The target is a PqqD family protein from Streptomyces.

Target sequence: MPLLQLTERTAFDPADGAGILLGGSQGDYFELNPVATLMLQAALRYDTAEEAVSHLRERIDASEDTLREGLADLTAQLAEKRLAEPGRTPTSSS

Starting antibody Fv, numbered sequentially along each chain: VH: QVQLVQSGAEVKKPGASVKVSCKAFGYTFTFFAIHWVRQAPGQGLEWVGWIDTGYDLTKYAQKFQGRVTMTRDTSISTAYMELSRLRSDDTAVYYCARDLDGIWLGWMAVWGQGTMVTVSS VL: DIQMTQSPSSVSASVGDRVTIACRASQDIRNRLNWYQQRPGKAPQLLIYAGDYRLSGVPSRFSGSGSGTDFTLTINSLQPEDFATYYCQQYLGMRSTFGGGTKLEIK

Backbone model:
């Protein structure tokens, strides 16, 4: 389960370094800056913040704590626009 | 407080180069793109390009491709724009500008004070 | 490059008037349009982004509308501090183009 999942009607194109989101409540286009594009790609791919941050530190000149804050801000803003939601914690209740 | 402080005015001869600096304060420099926009005396705004300071990716307006170079030094939170082979019609105030937040691109919300570059023979 | 045609180039108006400024793109830019205010001798200031979203702290008398190729900035009940030059800016494809500007002068 990755850190983030796009909402059902949302599409993401990372382009050549600066990505585009299409969707949300109004079907709008959203241009991401290059750092936010990398962070979203990592959040869609990796299951833990530790893995995502480890990957991002190889590409972005920022501290581990700064990257964690950046991922949290990205998550909050995408959720507010209904473009993404946090990945669900796996459950085994039965 | 968030602000951008630019280097002082420059006077150059045609054919020379100029390098304008833009020092950032009060925010995480590497999370925001810096745009460069110029304005000739009595004229409108003209976008020159942007640099992403965290990933060091650039995009330039077609008109400036081959004459402009944007760089940054993250250790001192400073972006630079260098324009070469100057002509008299490059005389303008050059602004740096930061996007509204560290996610979205194209919303130039925070501006430097401007740097006057005069190119005269 | 996407061309932005802004009209009128200047307008004279009185305090209390309603002013409408138009901006036309050479191709469909969806909602990728911002509006800026520039007072004489000052750097520009962002007013409206993504077509119709007003930046926090911008008075409600400013509003943006339109999508596609045709956009407007409307100032209701003009105030003395609104006399400035206004620019539209498209940013589709991470490349920006400004309109030529509209100078709003006091009558």
């Amino acid at each position: 389960m990755p850190l983030l999942q796009l909402t059902e009607r949302t599409a993401f194109d990372p382009a050549d370094g600066a990505g585009i989101l299409l969707g949300g409540s109004q079907g709008d286009y959203f241009e991401l800056n290059p750092v936010a594009t990398l962070m979203l790609q990592a959040a869609l791919r990796y299951d833990t913040a530790e893995e995502a941050v480890s990957h991002l530190r190889e590409r972005i000149d920022a501290s581990e704590d700064t990257l964690r804050e950046g991922l949290a801000d990205l998550t909050a803003q995408l959720a507010e626009k209904r473009l993404a939601e946090p990945g669900r914690t796996p459950t085994s209740s039965s | 407080q968030v602000q951008l402080v630019q280097s002082g005015a420059e006077v150059k001869k045609p054919g020379a180069s100029v390098k304008v600096s833009c020092k950032a304060f009060g925010y995480t420099f590497t999370f925001f793109a810096i745009h460069w926009v110029r304005q000739a005396p009595g004229q409108g705004l003209e976008w020159v390009g942007w640099i992403d300071t965290g990933y060091d990716l650039t995009k330039y307006a077609q008109k400036f491709q081959g004459r402009v170079t944007m760089t940054r030094d993250t250790s001192i939170s400073t972006a630079y724009m260098e324009l070469s082979r100057l002509r008299s019609d490059d005389t303008a105030v050059y602004y740096c500008a930061r996007d509204l937040d560290g996610i979205w691109l194209g919303w130039m919300a925070v501006w430097g004070q401007g740097t006057m570059v005069t190119v005269s023979s | 490059d996407i061309q932005m045609t802004q009209s009128p180039s200047s307008v004279s108006a009185s305090v209390g008037d309603r002013v409408t400024i138009a901006c036309r793109a050479s191709q469909d830019i969806r909602n990728r349009l911002n509006w800026y205010q520039q007072r004489p001798g000052k750097a520009p200031q962002l007013l409206i982004y993504a077509g119709d979203y007003r930046l926090s702290g911008v008075p409600s008398r400013f509003s943006g509308s339109g999508s596609g190729t045709d956009f407007t900035l409307t100032i209701n009940s003009l105030q003395p501090e609104d006399f400035a030059t206004y620019y539209c800016q498209q940013y589709l494809g991470m490349r920006s183009t400004f309109g030529g500007g509209t100078k709003l002068e006091i009558k």

All structures and binding effects described here are computed predictions, not experimental measurements.

Trial 1 makes H:G54Y in CDR-H2 and is predicted to bind more weakly than the starting design, which serves as the baseline. (H: and L: mark the antibody's heavy and light chains; residues without a prefix belong to the target.) The glycine only grazes V35, R59, I60 and D61. The tyrosine variant cannot be placed reliably, so a lack of room for the ring is only an inference.

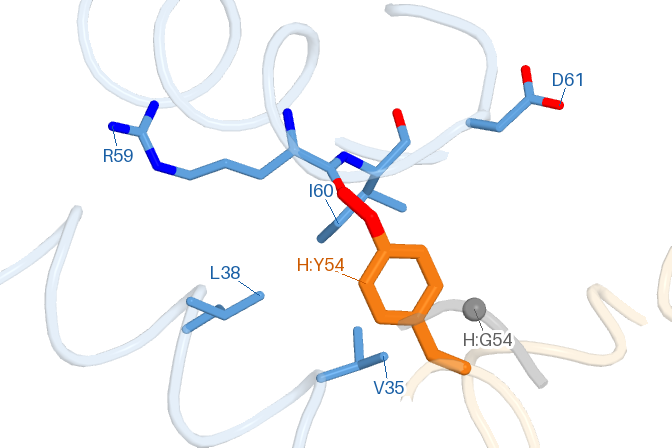
H:G54Y near V35, L38, R59, I60 and D61, with the old residue in gray, the new one in orange and the target's residues in blue. Throughout, dashed lines are the polar contacts of just the one model drawn; the text follows the consensus of the predictions, so the two can differ.

Trial 2, H:F31N in CDR-H1, is expected to hurt badly. The phenylalanine lies against the helical residues V35, M39, T66, L67 and G70, while its backbone hydrogen bonds to N33. The variant's binding geometry is uncertain, but a small polar amide is probably a poor cover for this largely nonpolar patch.

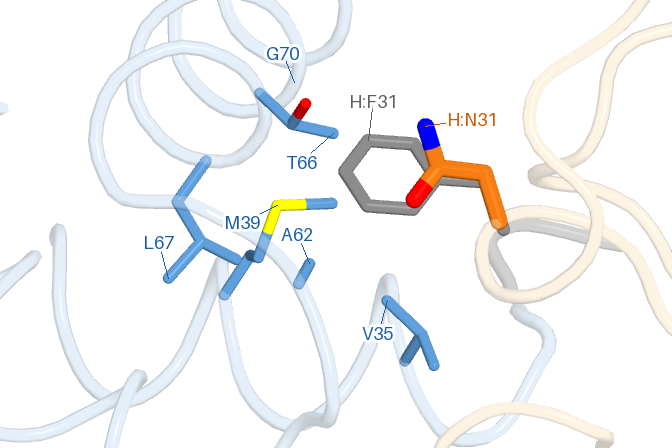
H:F31N, overlaid on the baseline pose, with V35, M39, T66, L67 and G70.

In trial 3, H:G54D is predicted to be damaging. An aspartate might in principle pair with R59, but it would also sit near the acidic D61, and no dependable structure emerges to show either. Since an aromatic ring and a short acid both lose to glycine, the position may need glycine's small size or backbone freedom.

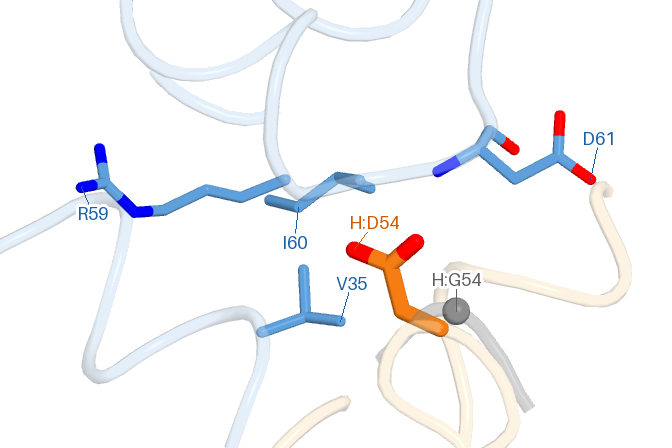
H:G54D, overlaid on the baseline pose, with V35, R59, I60 and D61.

Trial 4 introduces H:W104V in CDR-H3, and predicted binding weakens. The tryptophan contacts L21, F30, L32, L78 and K81, spanning strand and helix, and hydrogen bonds to Q77. Where the valine would settle is unclear, but it has neither the reach of an indole nor a side-chain hydrogen bond donor.

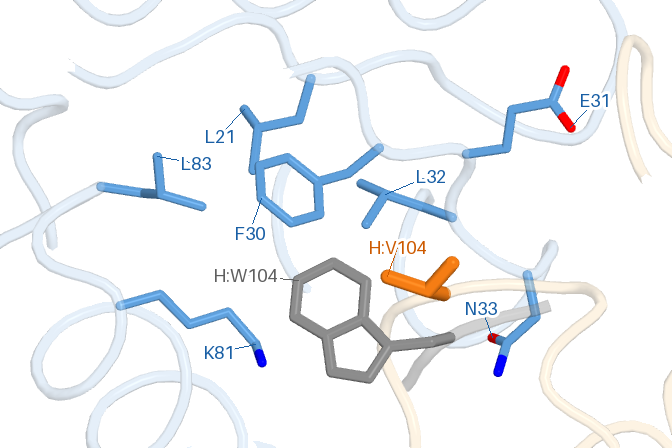
H:W104V among L21, F30, L32, K81 and L83.

Trial 5 combines H:Y55F in CDR-H2 with L:N31H in CDR-L1, and the pair is expected to hurt. In the baseline, H:Y55 rests on P34 and L38, and L:N31 lightly brushes D28 and Y29. With both changed at once and no trustworthy model of the complex, this trial cannot assign the loss to either.

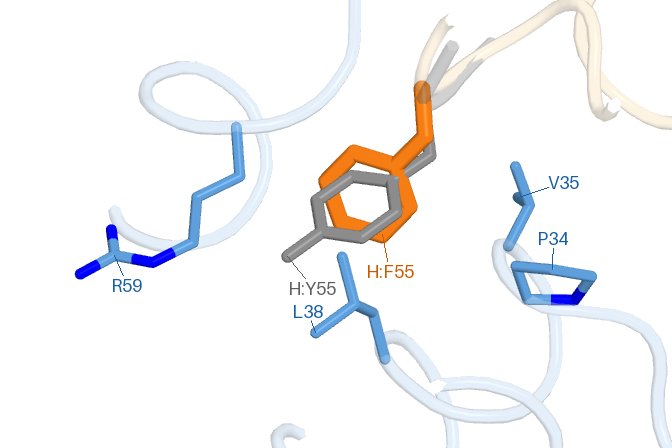
H:Y55F beside P34, V35, L38 and R59.

With H:F31Q, trial 6 is predicted to bind much more weakly. Glutamine is longer than asparagine, yet it too leaves the binding mode unresolved. The two results suggest that the surface around V35, M39 and L67 needs a broad hydrophobic partner, which a longer amide does not supply.

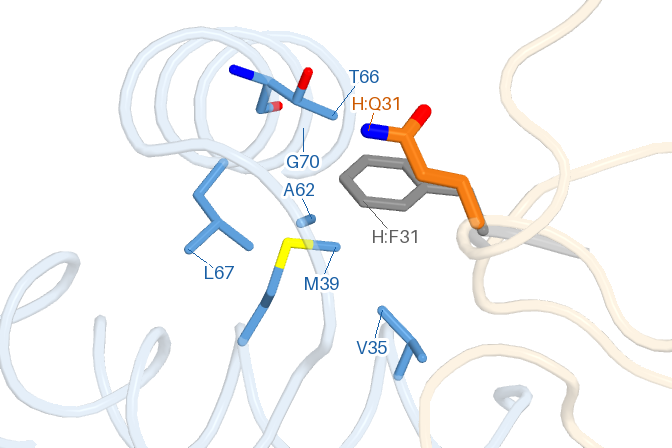
H:F31Q, overlaid on the baseline pose, with V35, M39, T66, L67 and G70.

Trial 7 makes H:I103F in CDR-H3, which is predicted to be highly advantageous and joins the baseline. Both residues form a backbone-to-backbone hydrogen bond with N33 and touch A36 and L74. The ring gives up the isoleucine's contact with Q77 and reaches M39, G70 and D73, so it probably fills the space between the target's helices more completely. Having no side chain, G70 leaves room for a flat ring to approach closely. Elsewhere, H:R72 gains a salt bridge to D61, while H:F31 loses contact with L67 and H:G102 loses its backbone hydrogen bond to N33.

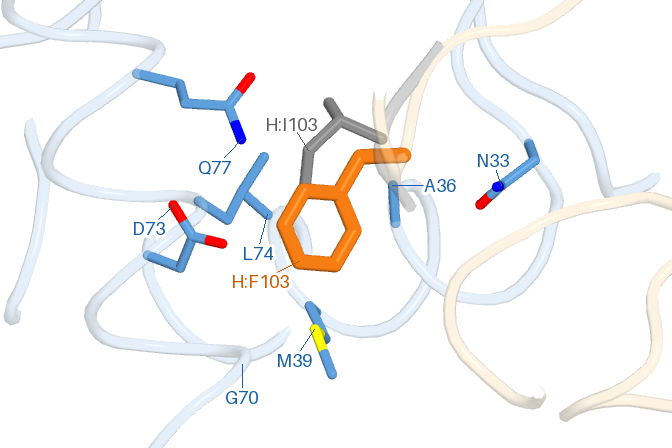
H:I103F with N33, A36, M39, G70, D73, L74 and Q77.

In trial 8, H:W104I is expected to hurt severely relative to the new baseline. The mutation removes the indole that stretches from L21 and F30 to L78 and K81 and bonds to Q77. The new contacts cannot be established, but together with the valine result this implies that a branched hydrophobic side chain is not enough. Size, flatness and the hydrogen bond may all matter.

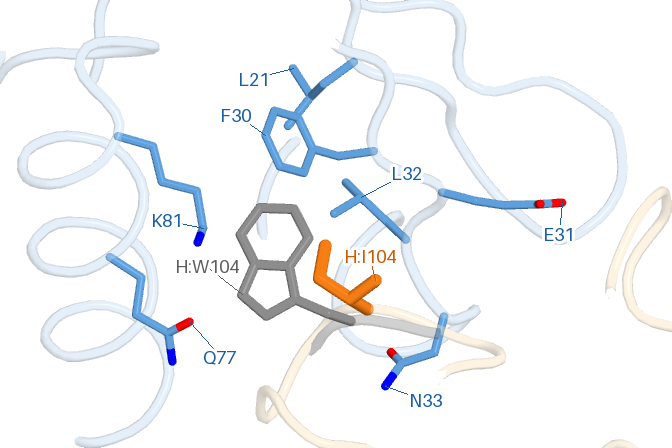
H:W104I among L21, F30, L32, Q77 and K81.

Trial 9 tests H:Y55F alone, and it is predicted to bind more weakly. The ring keeps P34 and L38 and adds R59, while in the light chain L:R32 loses its hydrogen bond to the backbone of Y29. The local contacts do not explain the loss. The hydroxyl may be useful, although it has no modelled hydrogen bond to the target.

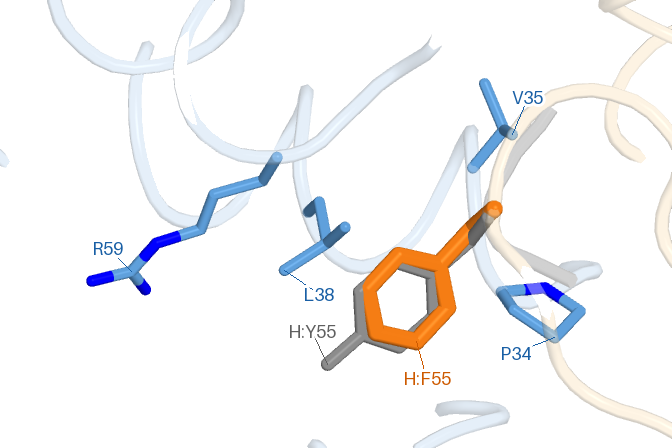
H:Y55F with P34, V35, L38 and R59.

Trial 10, L:M94Y in CDR-L3, is predicted to be tolerated, with essentially no change, and the baseline keeps methionine. Either side chain leans on A18 in a target loop, so the aromatic ring appears to find nothing extra to engage.

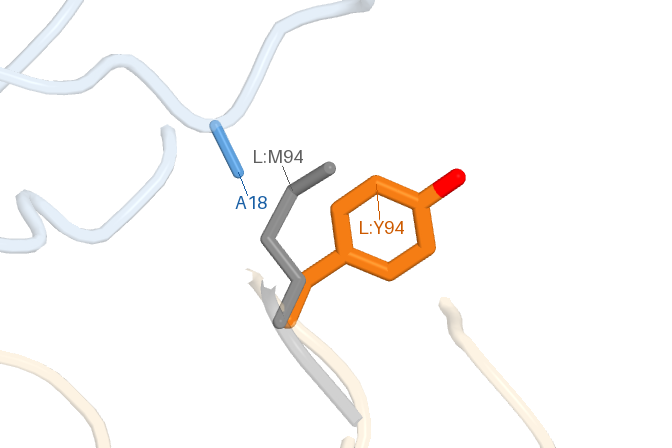
L:M94Y next to A18.

Trial 11 pairs H:Y55P with L:G93N in CDR-L3, a combination predicted to be very damaging. The proline still meets P34 and L38 and adds V35. The asparagine skims I20 and E31, where the glycine has no consistent contact. However, D61 loses both its backbone hydrogen bond with H:G54 and its salt bridge with H:R72. Proline may reshape CDR-H2 and disturb that attachment, but its effect cannot be separated from the light-chain mutation.

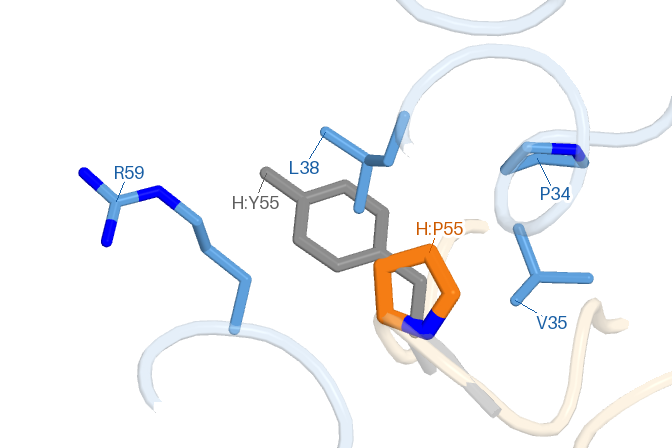
H:Y55P beside P34, V35, L38 and R59.

In trial 12, H:D52G in CDR-H2 is expected to help, and it is carried forward. The aspartate presses against P34, whereas the glycine hardly reaches it, and H:L105 gains packing with E31. One plausible reading is that a carboxylate pays a desolvation cost against the nonpolar proline ring, so removing it is worth more than the lost contact. Added loop flexibility could also contribute.

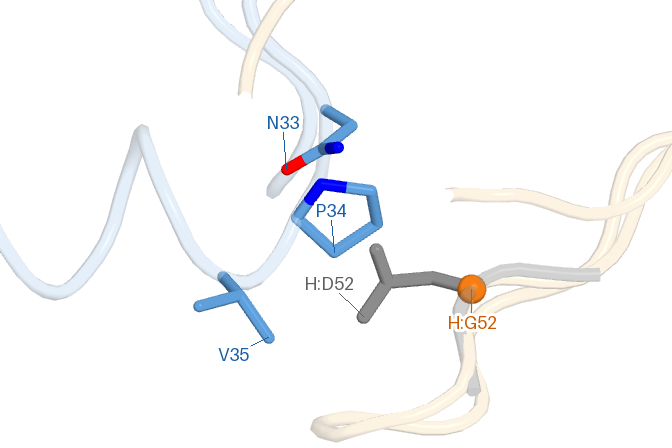
H:D52G near N33, P34 and V35.

Trial 13 makes H:G102P in CDR-H3 together with L:Y91F in CDR-L3. The design is predicted to bind more tightly, and both mutations enter the baseline. H:G102 makes only glancing contact with Q77, and the proline is similarly peripheral to D73 and Q77. L:F91 touches E31 less than the tyrosine does. The gains appear nearby: L:R32 packs against E31, the backbone of L:G93 hydrogen bonds to E31, and L:M94 reaches G19, although L:R32 loses its bond to the Y29 backbone. Proline may stiffen CDR-H3, and removing the hydroxyl may let the light chain settle around E31, but neither mutation can be credited alone.

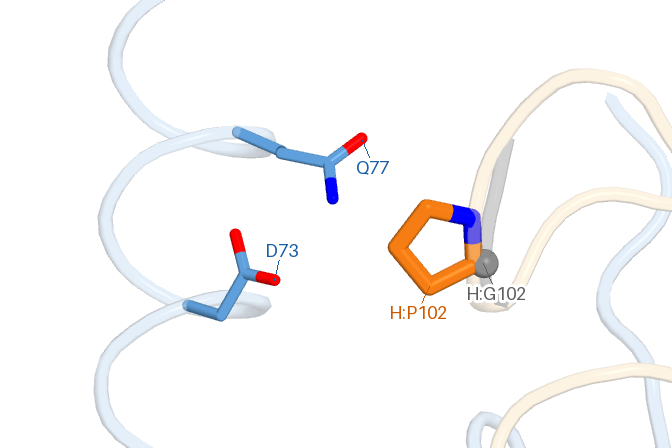
H:G102P near D73 and Q77.

Trial 14, H:Y55T, leaves predicted binding about the same and is not adopted. Threonine retains P34 and lets go of L38, so in this baseline the ring seems dispensable. Threonine and tyrosine share a hydroxyl that phenylalanine and proline lack, which hints at a preference for some polarity here, though these variants come from different baselines.

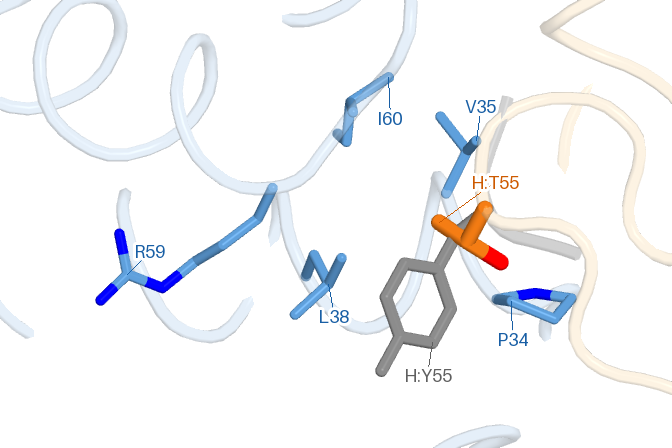
H:Y55T with P34, V35, L38, R59 and I60.

Trial 15 introduces H:F103R and is expected to hurt. The backbone bond to N33 survives, as do the contacts with A36 and L74, but arginine trades G70 and D73 for Q77 and forms no salt bridge with D73. H:W104 also loses its hydrogen bond to Q77. H:F31 regains M39 and the H:P102 backbone bonds to N33, apparently without making up for the missing ring.

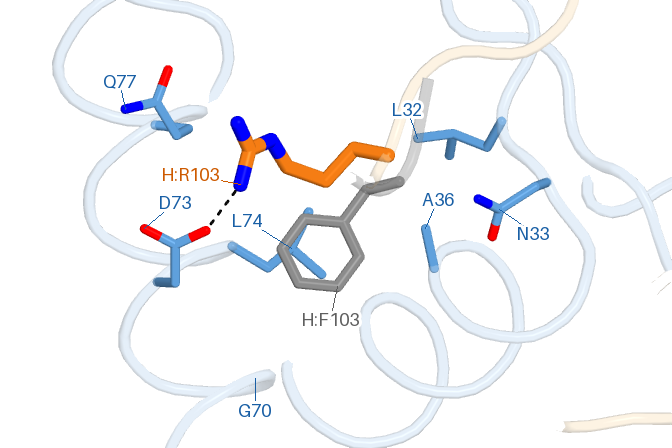
H:F103R with N33, A36, G70, D73, L74 and Q77.

With H:F103E, trial 16 is predicted to bind far more weakly. Glutamate keeps the backbone bond to N33 and touches L74 and Q77, but loses A36, G70 and D73. L:M94 also stops packing against G19 and E31. A negative charge in a mostly nonpolar site near D73 probably adds a penalty to the lost packing, which would explain why it fares worse than arginine.

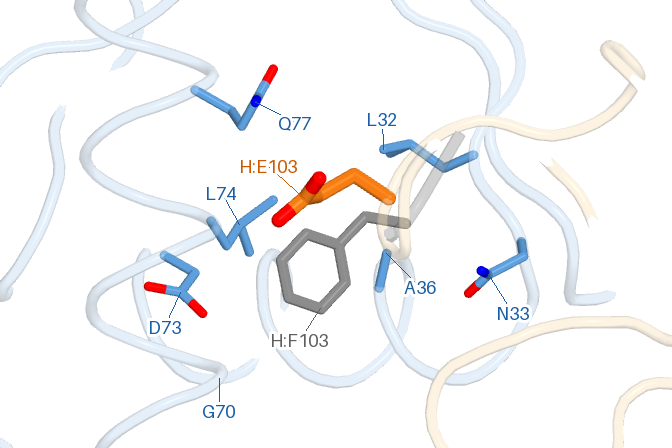
H:F103E with N33, A36, G70, D73, L74 and Q77.

In trial 17, H:T30P in CDR-H1 is predicted to be neutral, and the threonine stays. Both residues sit against A62, suggesting that this contact depends little on the hydroxyl and that the loop can accommodate proline.

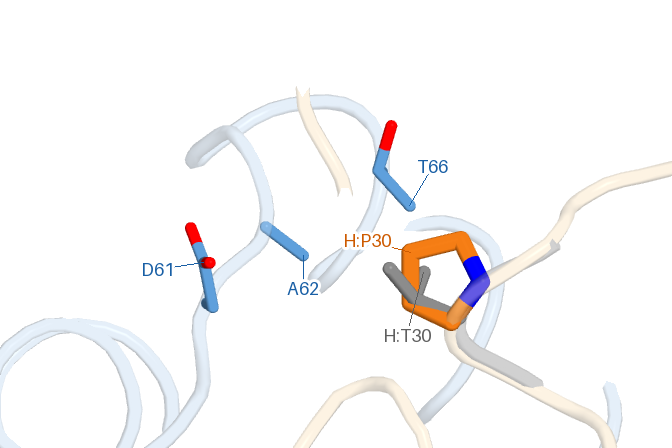
H:T30P beside D61, A62 and T66.

The best design overall is the one from trial 13. It carries H:D52G, H:G102P, H:I103F and L:Y91F, has a confidently modelled interface, and is predicted to bind much more tightly than the starting antibody.

Final sequence: VH: QVQLVQSGAEVKKPGASVKVSCKAFGYTFTFFAIHWVRQAPGQGLEWVGWIGTGYDLTKYAQKFQGRVTMTRDTSISTAYMELSRLRSDDTAVYYCARDLDPFWLGWMAVWGQGTMVTVSS VL: DIQMTQSPSSVSASVGDRVTIACRASQDIRNRLNWYQQRPGKAPQLLIYAGDYRLSGVPSRFSGSGSGTDFTLTINSLQPEDFATYYCQQFLGMRSTFGGGTKLEIK

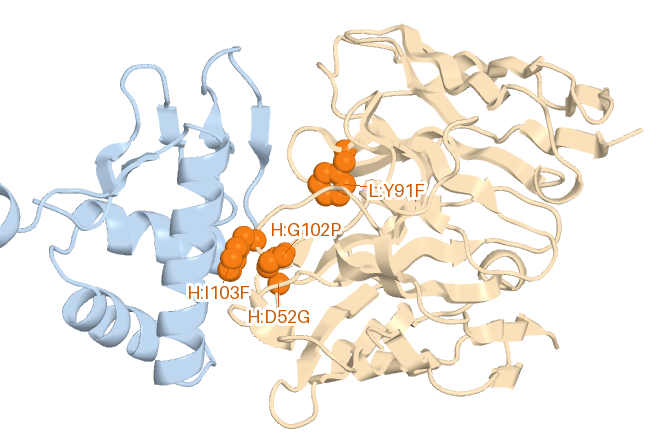
The whole final complex, with the target in pale blue, the antibody in pale orange and the side chains that differ from the start as orange spheres.

Against this target, the predictions favor an interface built on three aromatic side chains. H:F103 lies against A36, G70, D73 and L74, where it is preferred to isoleucine, arginine and glutamate. H:W104 covers the hydrophobic site formed by L21, F30, L32 and L78 and hydrogen bonds to Q77. H:F31 covers the helix surface at T66 and G70. Backbone hydrogen bonds from H:F31 and H:F103 to N33, and from H:L105 to E31, appear to hold these rings in register.

Around that core, the models favor glycine at H:52 beside P34 and at H:54 beside D61, a residue also held by the framework's H:T74. Tyrosine or threonine suits H:55. The light chain contacts Y29 and surrounds E31, with a salt bridge from L:R32 and backbone hydrogen bonds from L:G93 and L:M94. H:P102 and L:F91 are supported only as a pair, while proline at H:30 and tyrosine at L:94 are tolerated without gain.

The changes to avoid, as predicted, are polar amides at H:31, charged side chains at H:103, smaller branched residues at H:104, tyrosine or aspartate at H:54, phenylalanine at H:55, and the combination of H:Y55P with L:G93N.